# Side-chain changes in a nanobody against a Varibaculum AIG2-like protein

The nanobody covers a patch of β-strands and adjoining loops on an AIG2-like family protein from Varibaculum, a surface that mixes hydrophobic side chains with acidic and basic ones. All structures, and all gains, losses and neutral effects described here, are computational estimates rather than measurements.

Target sequence: MSTRYLPLFVYGTLKLGSRGFGSSLKAAVTEFAPAYLREASLYIGASYPMAIRSIGGTGIVGQILLVEQRLFEETLEELDEYEGYLGEGEPNNMYTRQIVRVEVFPDEDSTWEGPTQDVRAYAYMASADSFRENRGELVLSPSGDWENHEEEWEELSPSLEDTEDPNVDERFADDEDELDR

Starting nanobody: QVQLVESGGGLVQAGGSLRLSCAASRRTFIILSMAWFRQAPGKEREFVAKIFFGDSTTTYGDSVKGRFTISRDKGKNTVYLQMDSLKPEDTAVYYCAASYITETAGGFRYGEYWGQGTQVTVSS

Predicted structure:
């Protein structure tokens, strides 16, 4: 098998303590650290994030997770299933597993000003098709940090619904799809 | 090139207290966690305590739980082991260990670095 042993970069529901961080992942992770993905943008929906690569993006706040080597391939298979990754080049990928370069920090305190380390890690990034299909239900996160998603969603999501057409002479059921025409 | 410097070992009466320190040199490595292990003559090395730098959570070996406390200086690569209610059975060489990560051409290198050890002797 040609899968490289690398840490995981997680930024959303797979973060330590989040709903996707289940008992098997908890048992497999041996080390972790705060990390940051440059040149990327975090988009948030009501309950889920989508990360994309984006030159000039705010970057994405997350963590690296180090999985015990003997559990790594099993763990990766479980995460692929969780993220809807079917394989390289597959047309129905929800997320794609990519190798990214992330900046690792010594602790969660945002005031750290000392040296950092860049490492390569696997990250689950939104596929282009999945991002396009969901774009109308997503807002750009100003912070790039999923920990802020509830506040940011509450503040920013009204802009997704604010289309009014006072000249429409057809009767609607309350159907959100009418707003996207 | 992480170097660990341990200090604070010595002789103490049973029921007494002692505080060990371990400092890691500032280099290109990121320390993920630091831990204390101990080894008495004729015995295998035993886990004592570990602290994760990312969130400061701690774990302890069963034989020291409730008596020993590991802590760190936030923002520094220094950890402490406060040892209270010491028993003669705690007599050992105490080793500091650091788990670290660094960049390589292949992605990363994970490793462990160990100190030279400091002697703790608890007299009855």

Numbering is sequential along each chain, not by an antibody scheme. The target's strands contribute residues including Glu31, Phe32, Leu66, Arg101 and Gln117 to Arg120, and its loops add Tyr5 to Pro7 and Pro106 to Glu108. Each mutant is made from the running best, initially the starting nanobody, and compared with it.

## 1. Arg26Thr + Ile101Tyr

Arg26Thr + Ile101Tyr is expected to be a far weaker binder and is dropped. Originally, Arg26 in CDR1 has no steady target contact, while Ile101 in CDR3 rests against target Val119. The mutant cannot be placed reliably on the target. Tyrosine may crowd a hydrophobic site, but neither change is tested alone.

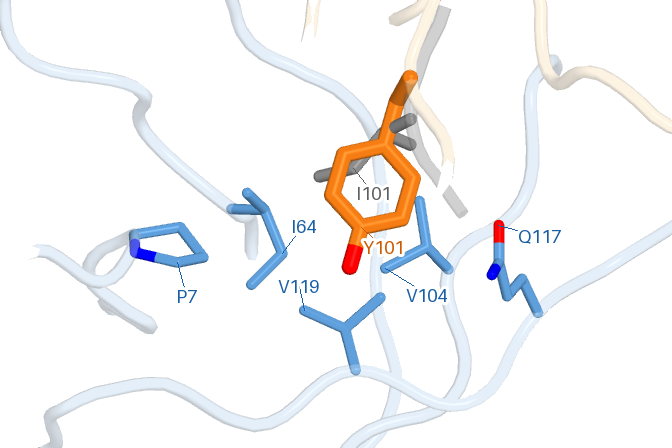
Ile101Tyr, with the old side chain in gray, the new in orange, and target residues including Pro7, Val104 and Val119 in blue. Each close-up shows one of several predicted models, with close polar atoms joined by dashes; the text follows the consensus of the predictions, so the two can differ.

## 2. Ile30Arg + Glu103Gly

By the score, Ile30Arg + Glu103Gly is far inferior and is set aside. Ile30 in CDR1 lies against target Pro106, Thr116 and Gln117. Glu103 in CDR3 forms a salt bridge with target Arg101 and a backbone hydrogen bond to Gln117. Glycine removes a charge and may loosen the loop, but without a dependable model the cause stays open.

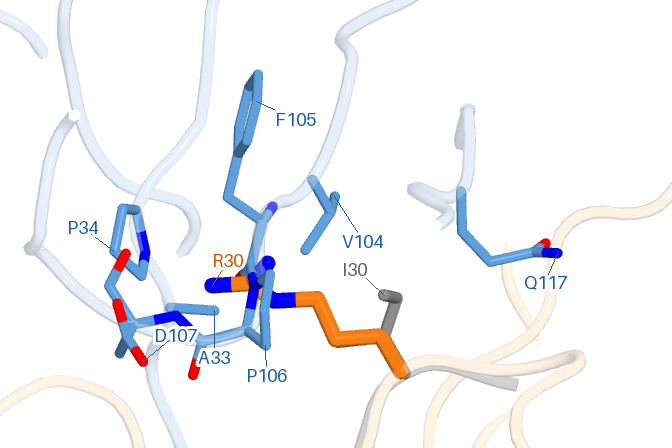
Ile30Arg, overlaid on the earlier pose, near target Pro106, Asp107 and Gln117.

## 3. Ser33Lys

Ser33Lys is computed to be strongly unfavorable and is not kept. The small hydroxyl of Ser33 in CDR1 hydrogen-bonds to target Glu31. Lysine offers a complementary charge, yet no convincing complex emerges, suggesting that its long side chain does not fit.

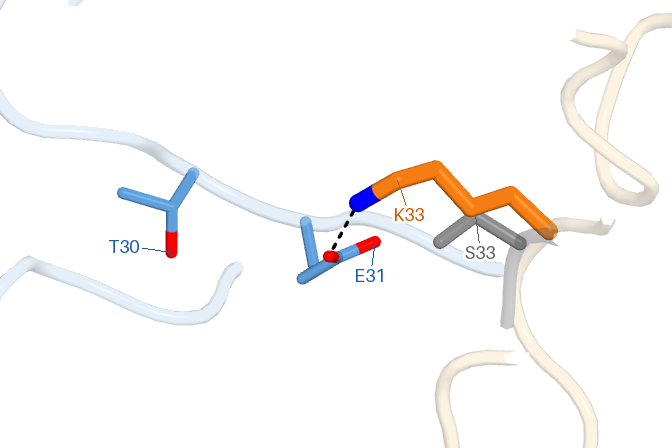
Ser33Lys beside target Thr30 and Glu31.

## 4. Ile30Lys + Phe52Asn

Ile30Lys + Phe52Asn scores about level with the running best, which stays. Lys30 still touches target Pro106 and Gln117, exchanging Thr116 for Trp112. In CDR2, Asn52 preserves the packing against target Phe32 and adds a hydrogen bond to its backbone. Elsewhere, binder Glu103 shifts its packing from target Asp118 to Arg120, and binder Lys74 leaves target Asp109. These gains and losses may cancel.

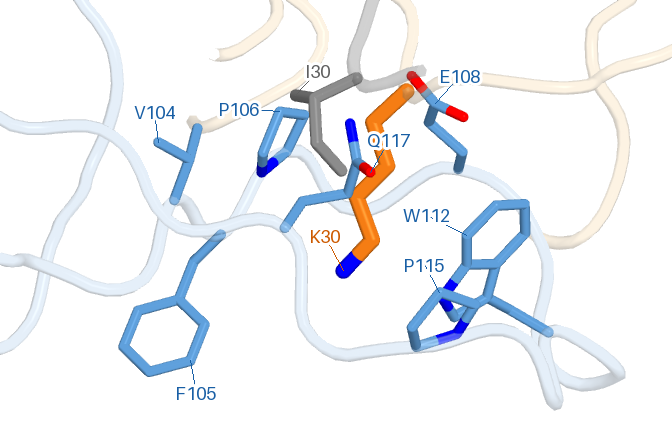
Ile30Lys among target Pro106, Trp112 and Gln117.

## 5. Phe52Tyr + Ser99His

A weaker binder is expected from Phe52Tyr + Ser99His, so both changes are discarded. In the running best, binder Phe52 meets target Phe32, and Ser99 in CDR3 hydrogen-bonds to target Glu31. Both replacements add bulk and could disturb these neighboring contacts, although the mutant's placement is too uncertain to tell.

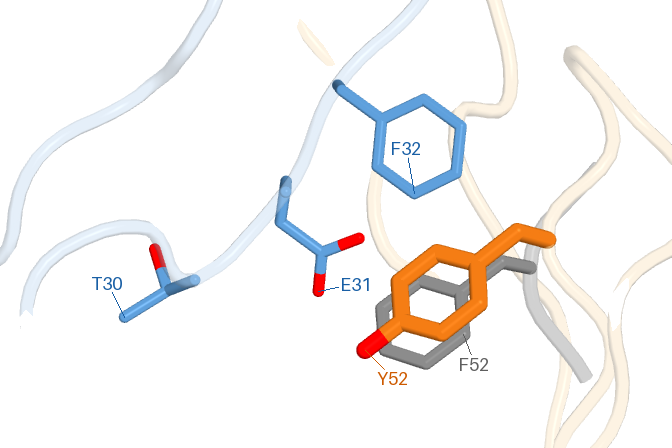
Phe52Tyr next to target Thr30, Glu31 and Phe32.

## 6. Phe29Tyr + Glu103Asp

Phe29Tyr + Glu103Asp is superior by the score and becomes the running best. Phe29 in CDR1 only grazes target Gln117, and Tyr29 has no persistent contact. Asp103 keeps the salt bridge to target Arg101, the backbone bond to Gln117 and the packing against Asp118, but its charge no longer sits close to that of Asp118. Reduced repulsion is a plausible reason, though a contribution from Tyr29 cannot be excluded.

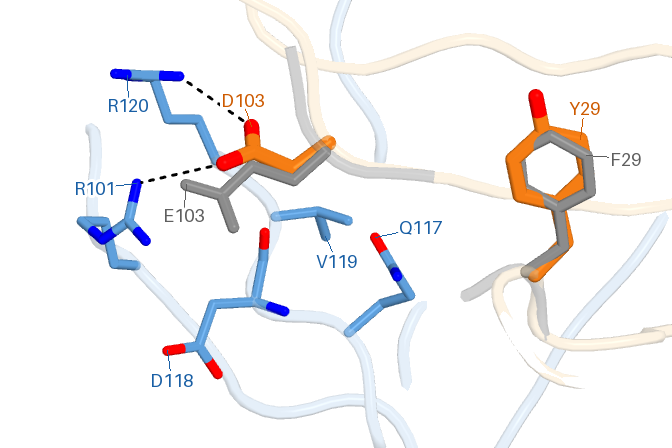
Phe29Tyr + Glu103Asp with target Arg101, Gln117 and Asp118.

## 7. Leu32Gly

Leu32Gly is computed to be highly unfavorable, and leucine stays. This CDR1 side chain packs against target Glu31. Glycine removes that surface and adds backbone flexibility, either of which could explain why no reliable binding mode is found.

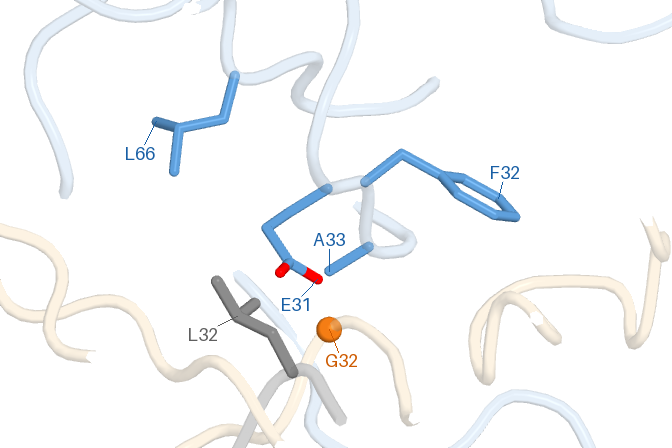
Binder change Leu32Gly near target Glu31, Phe32 and Leu66.

## 8. Arg27Asn

Arg27Asn is computed to be roughly neutral and is not adopted. Arg27 in CDR1 leans on target Trp112 in the running best, whereas the shorter asparagine makes no lasting contact. That interaction therefore appears dispensable.

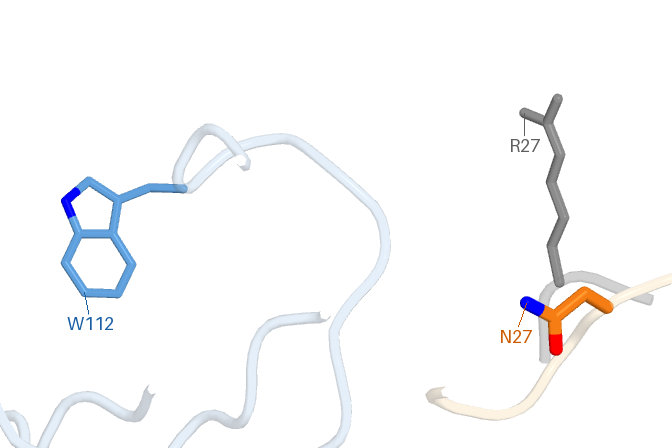
Arg27Asn and target Trp112.

## 9. Ser33Asp + Ile101Phe

Ser33Asp + Ile101Phe is expected to bind much more weakly and is rejected. It alters both the serine bonded to target Glu31 and the isoleucine against target Val119, and yields no trustworthy pose. Aspartate could repel the glutamate and phenylalanine could be too bulky, but their effects cannot be separated.

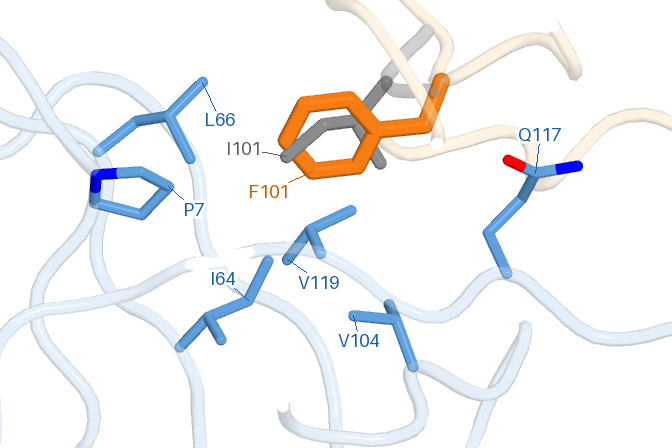
Ile101Phe, superimposed on the earlier pose, among target Leu66, Val104 and Val119.

## 10. Gly54Ala

Gly54Ala is computed to be favorable and is carried forward. Gly54 in CDR2 only brushes target Phe32, Pro34 and Pro106 to Glu108. Alanine packs against target Phe32 and makes a backbone-to-backbone hydrogen bond with Glu108. Its methyl group probably fills a small gap and may steady the loop.

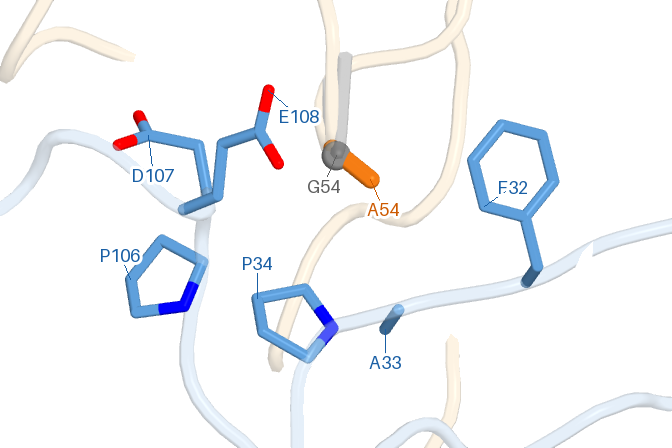
Gly54Ala with target Phe32, Pro34 and Glu108.

## 11. Phe52Lys

The score rates Phe52Lys far inferior, so phenylalanine is retained. Packing against target Phe32 gives way to glancing contact with Thr30, Glu31 and Phe32. Binder Phe53 and Asp103 gain packing on target Pro106 and Val119, respectively. However, backbone hydrogen bonds are lost from binder Thr28 and Asp103 to target Gln117, and from Ala54 to target Glu108. The change seems to unsettle all three CDRs.

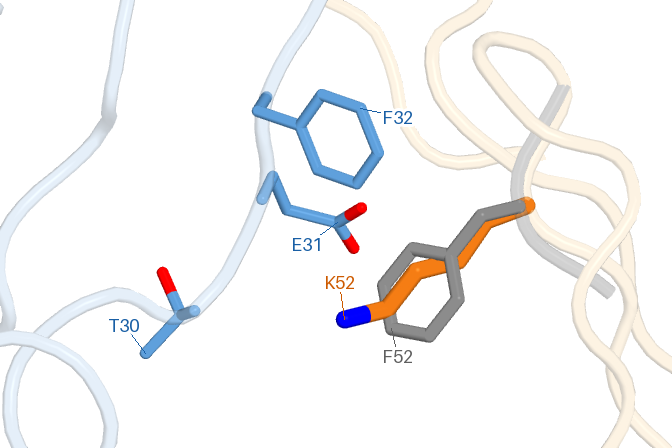
Phe52Lys beside target Thr30, Glu31 and Phe32.

## 12. Ser33Asn

Ser33Asn is expected to be a much weaker binder and is dropped. Asparagine still hydrogen-bonds to target Glu31, but Lys50 in CDR2 loses its salt bridge to that residue, and binder Gly107 loses a backbone bond with target Arg120. As with lysine at this position, extra size may be the problem: one bond survives at the expense of others.

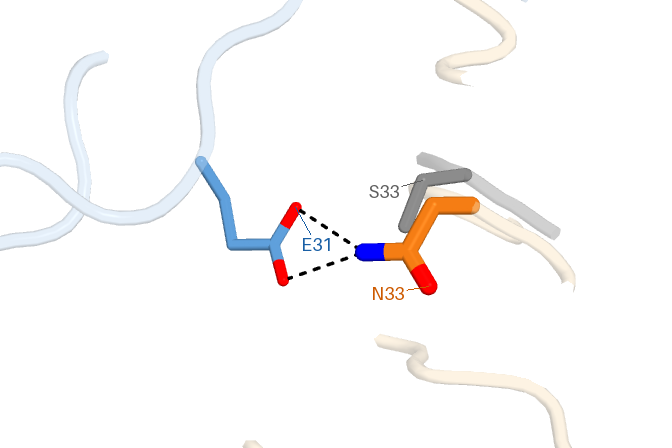
Ser33Asn and target Glu31.

## 13. Thr104Ser

Thr104Ser scores as superior and joins the running best. Thr104 in CDR3 scarcely reaches target Arg120, and serine has no steady contact, so local contacts do not explain the gain. Elsewhere, binder Leu32 and Ile101 gain packing on target Leu66, as does Asp103 on target Val119. Binder Ile30 leaves target Pro106, and Asp103 gives up its salt bridge to target Arg101 and its packing on Asp118. The smaller residue may let the loop settle onto the hydrophobic patch.

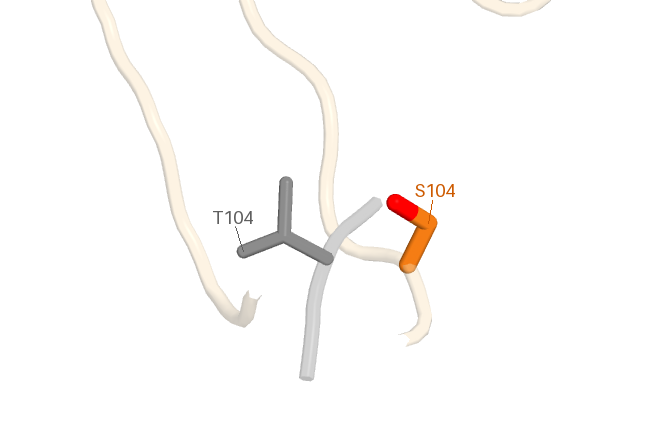
Thr104Ser, with no target residue near enough to draw.

## 14. Lys50Phe + Asp103Tyr

Lys50Phe + Asp103Tyr is computed to be very unfavorable and is not kept. In the running best, Lys50 pairs with target Glu31 and hydrogen-bonds to the Thr30 backbone. Asp103 pairs with target Arg120, bonds to its backbone, and also contacts Gln117 and Val119. Aromatic rings cannot form either salt bridge, and no credible complex is predicted. Either change could be responsible.

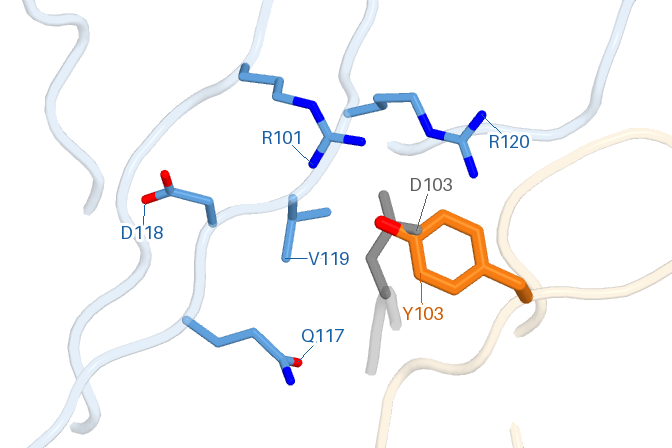
Asp103Tyr, overlaid on the earlier pose, near target Arg101 and Gln117 to Arg120.

## 15. Thr28His + Leu32Lys

Thr28His + Leu32Lys is far inferior by the score and is discarded. Thr28 in CDR1 makes a backbone hydrogen bond to target Gln117, while binder Leu32 sits against target Glu31 and Leu66. Burying a lysine beside a hydrophobic residue may be costly, but the mutant has no well-defined pose and histidine could also contribute.

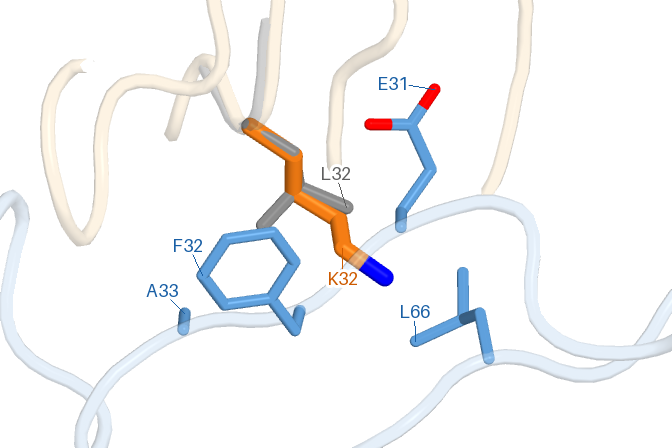
Leu32Lys, placed on the earlier pose, near target Glu31 and Leu66.

## 16. Asp103Val

Asp103Val is expected to bind about equally well, leaving the running best unchanged. Valine keeps the backbone bond to target Gln117, packs on Asp118 instead of Val119, and loses the bonds to Arg120. Binder Gly106 and Gly107 gain backbone bonds to target Arg4 and Arg120, respectively, and Ile30 regains target Pro106, while binder Leu32 and Ile101 leave target Leu66. A charge here appears optional, perhaps because other contacts compensate.

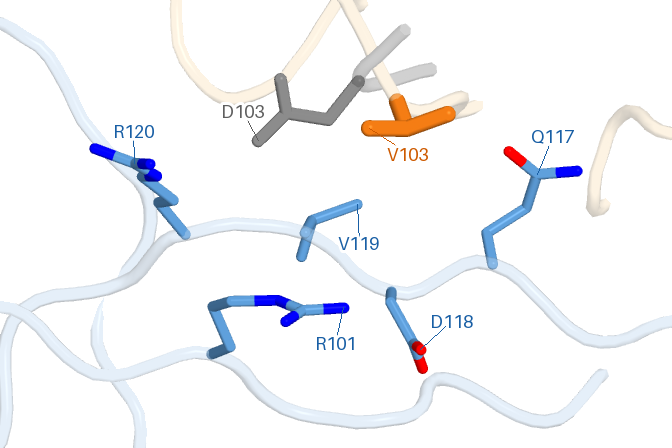
Asp103Val with target Gln117, Asp118, Val119 and Arg120.

## The resulting design and the target's preferences

The best design carries Phe29Tyr + Gly54Ala + Glu103Asp + Thr104Ser. It is expected to be a far stronger binder than the start, and its interface is predicted with moderate confidence.

Final nanobody: QVQLVESGGGLVQAGGSLRLSCAASRRTYIILSMAWFRQAPGKEREFVAKIFFADSTTTYGDSVKGRFTISRDKGKNTVYLQMDSLKPEDTAVYYCAASYITDSAGGFRYGEYWGQGTQVTVSS

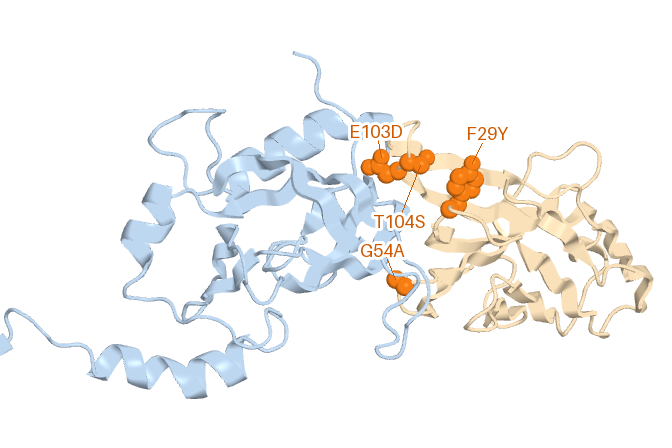
The final complex, with the target in pale blue, the binder in pale orange and the side chains that differ from the start as orange spheres.

The predictions favor preserving the binder residues around target Glu31: Leu32 for packing, a small hydroxyl at 33 and, on evidence from paired changes only, Lys50 and Ser99. Against target Phe32, they favor alanine at binder position 54 and a side chain at 52 that maintains packing, either phenylalanine or possibly asparagine, which is tolerated alongside Ile30Lys.

In CDR3, Ile101 and the untested Phe108 and Tyr110 cover hydrophobic target residues including Pro7, Leu66 and Val104. Serine is preferred to threonine at 104. Position 103 accepts aspartate or valine, both of which keep the backbone bond to target Gln117.

The predictions disfavor glycine at binder position 32, larger residues at 33 and lysine at 52. Aromatic residues at 101 are also suspect, although they appear only in paired changes.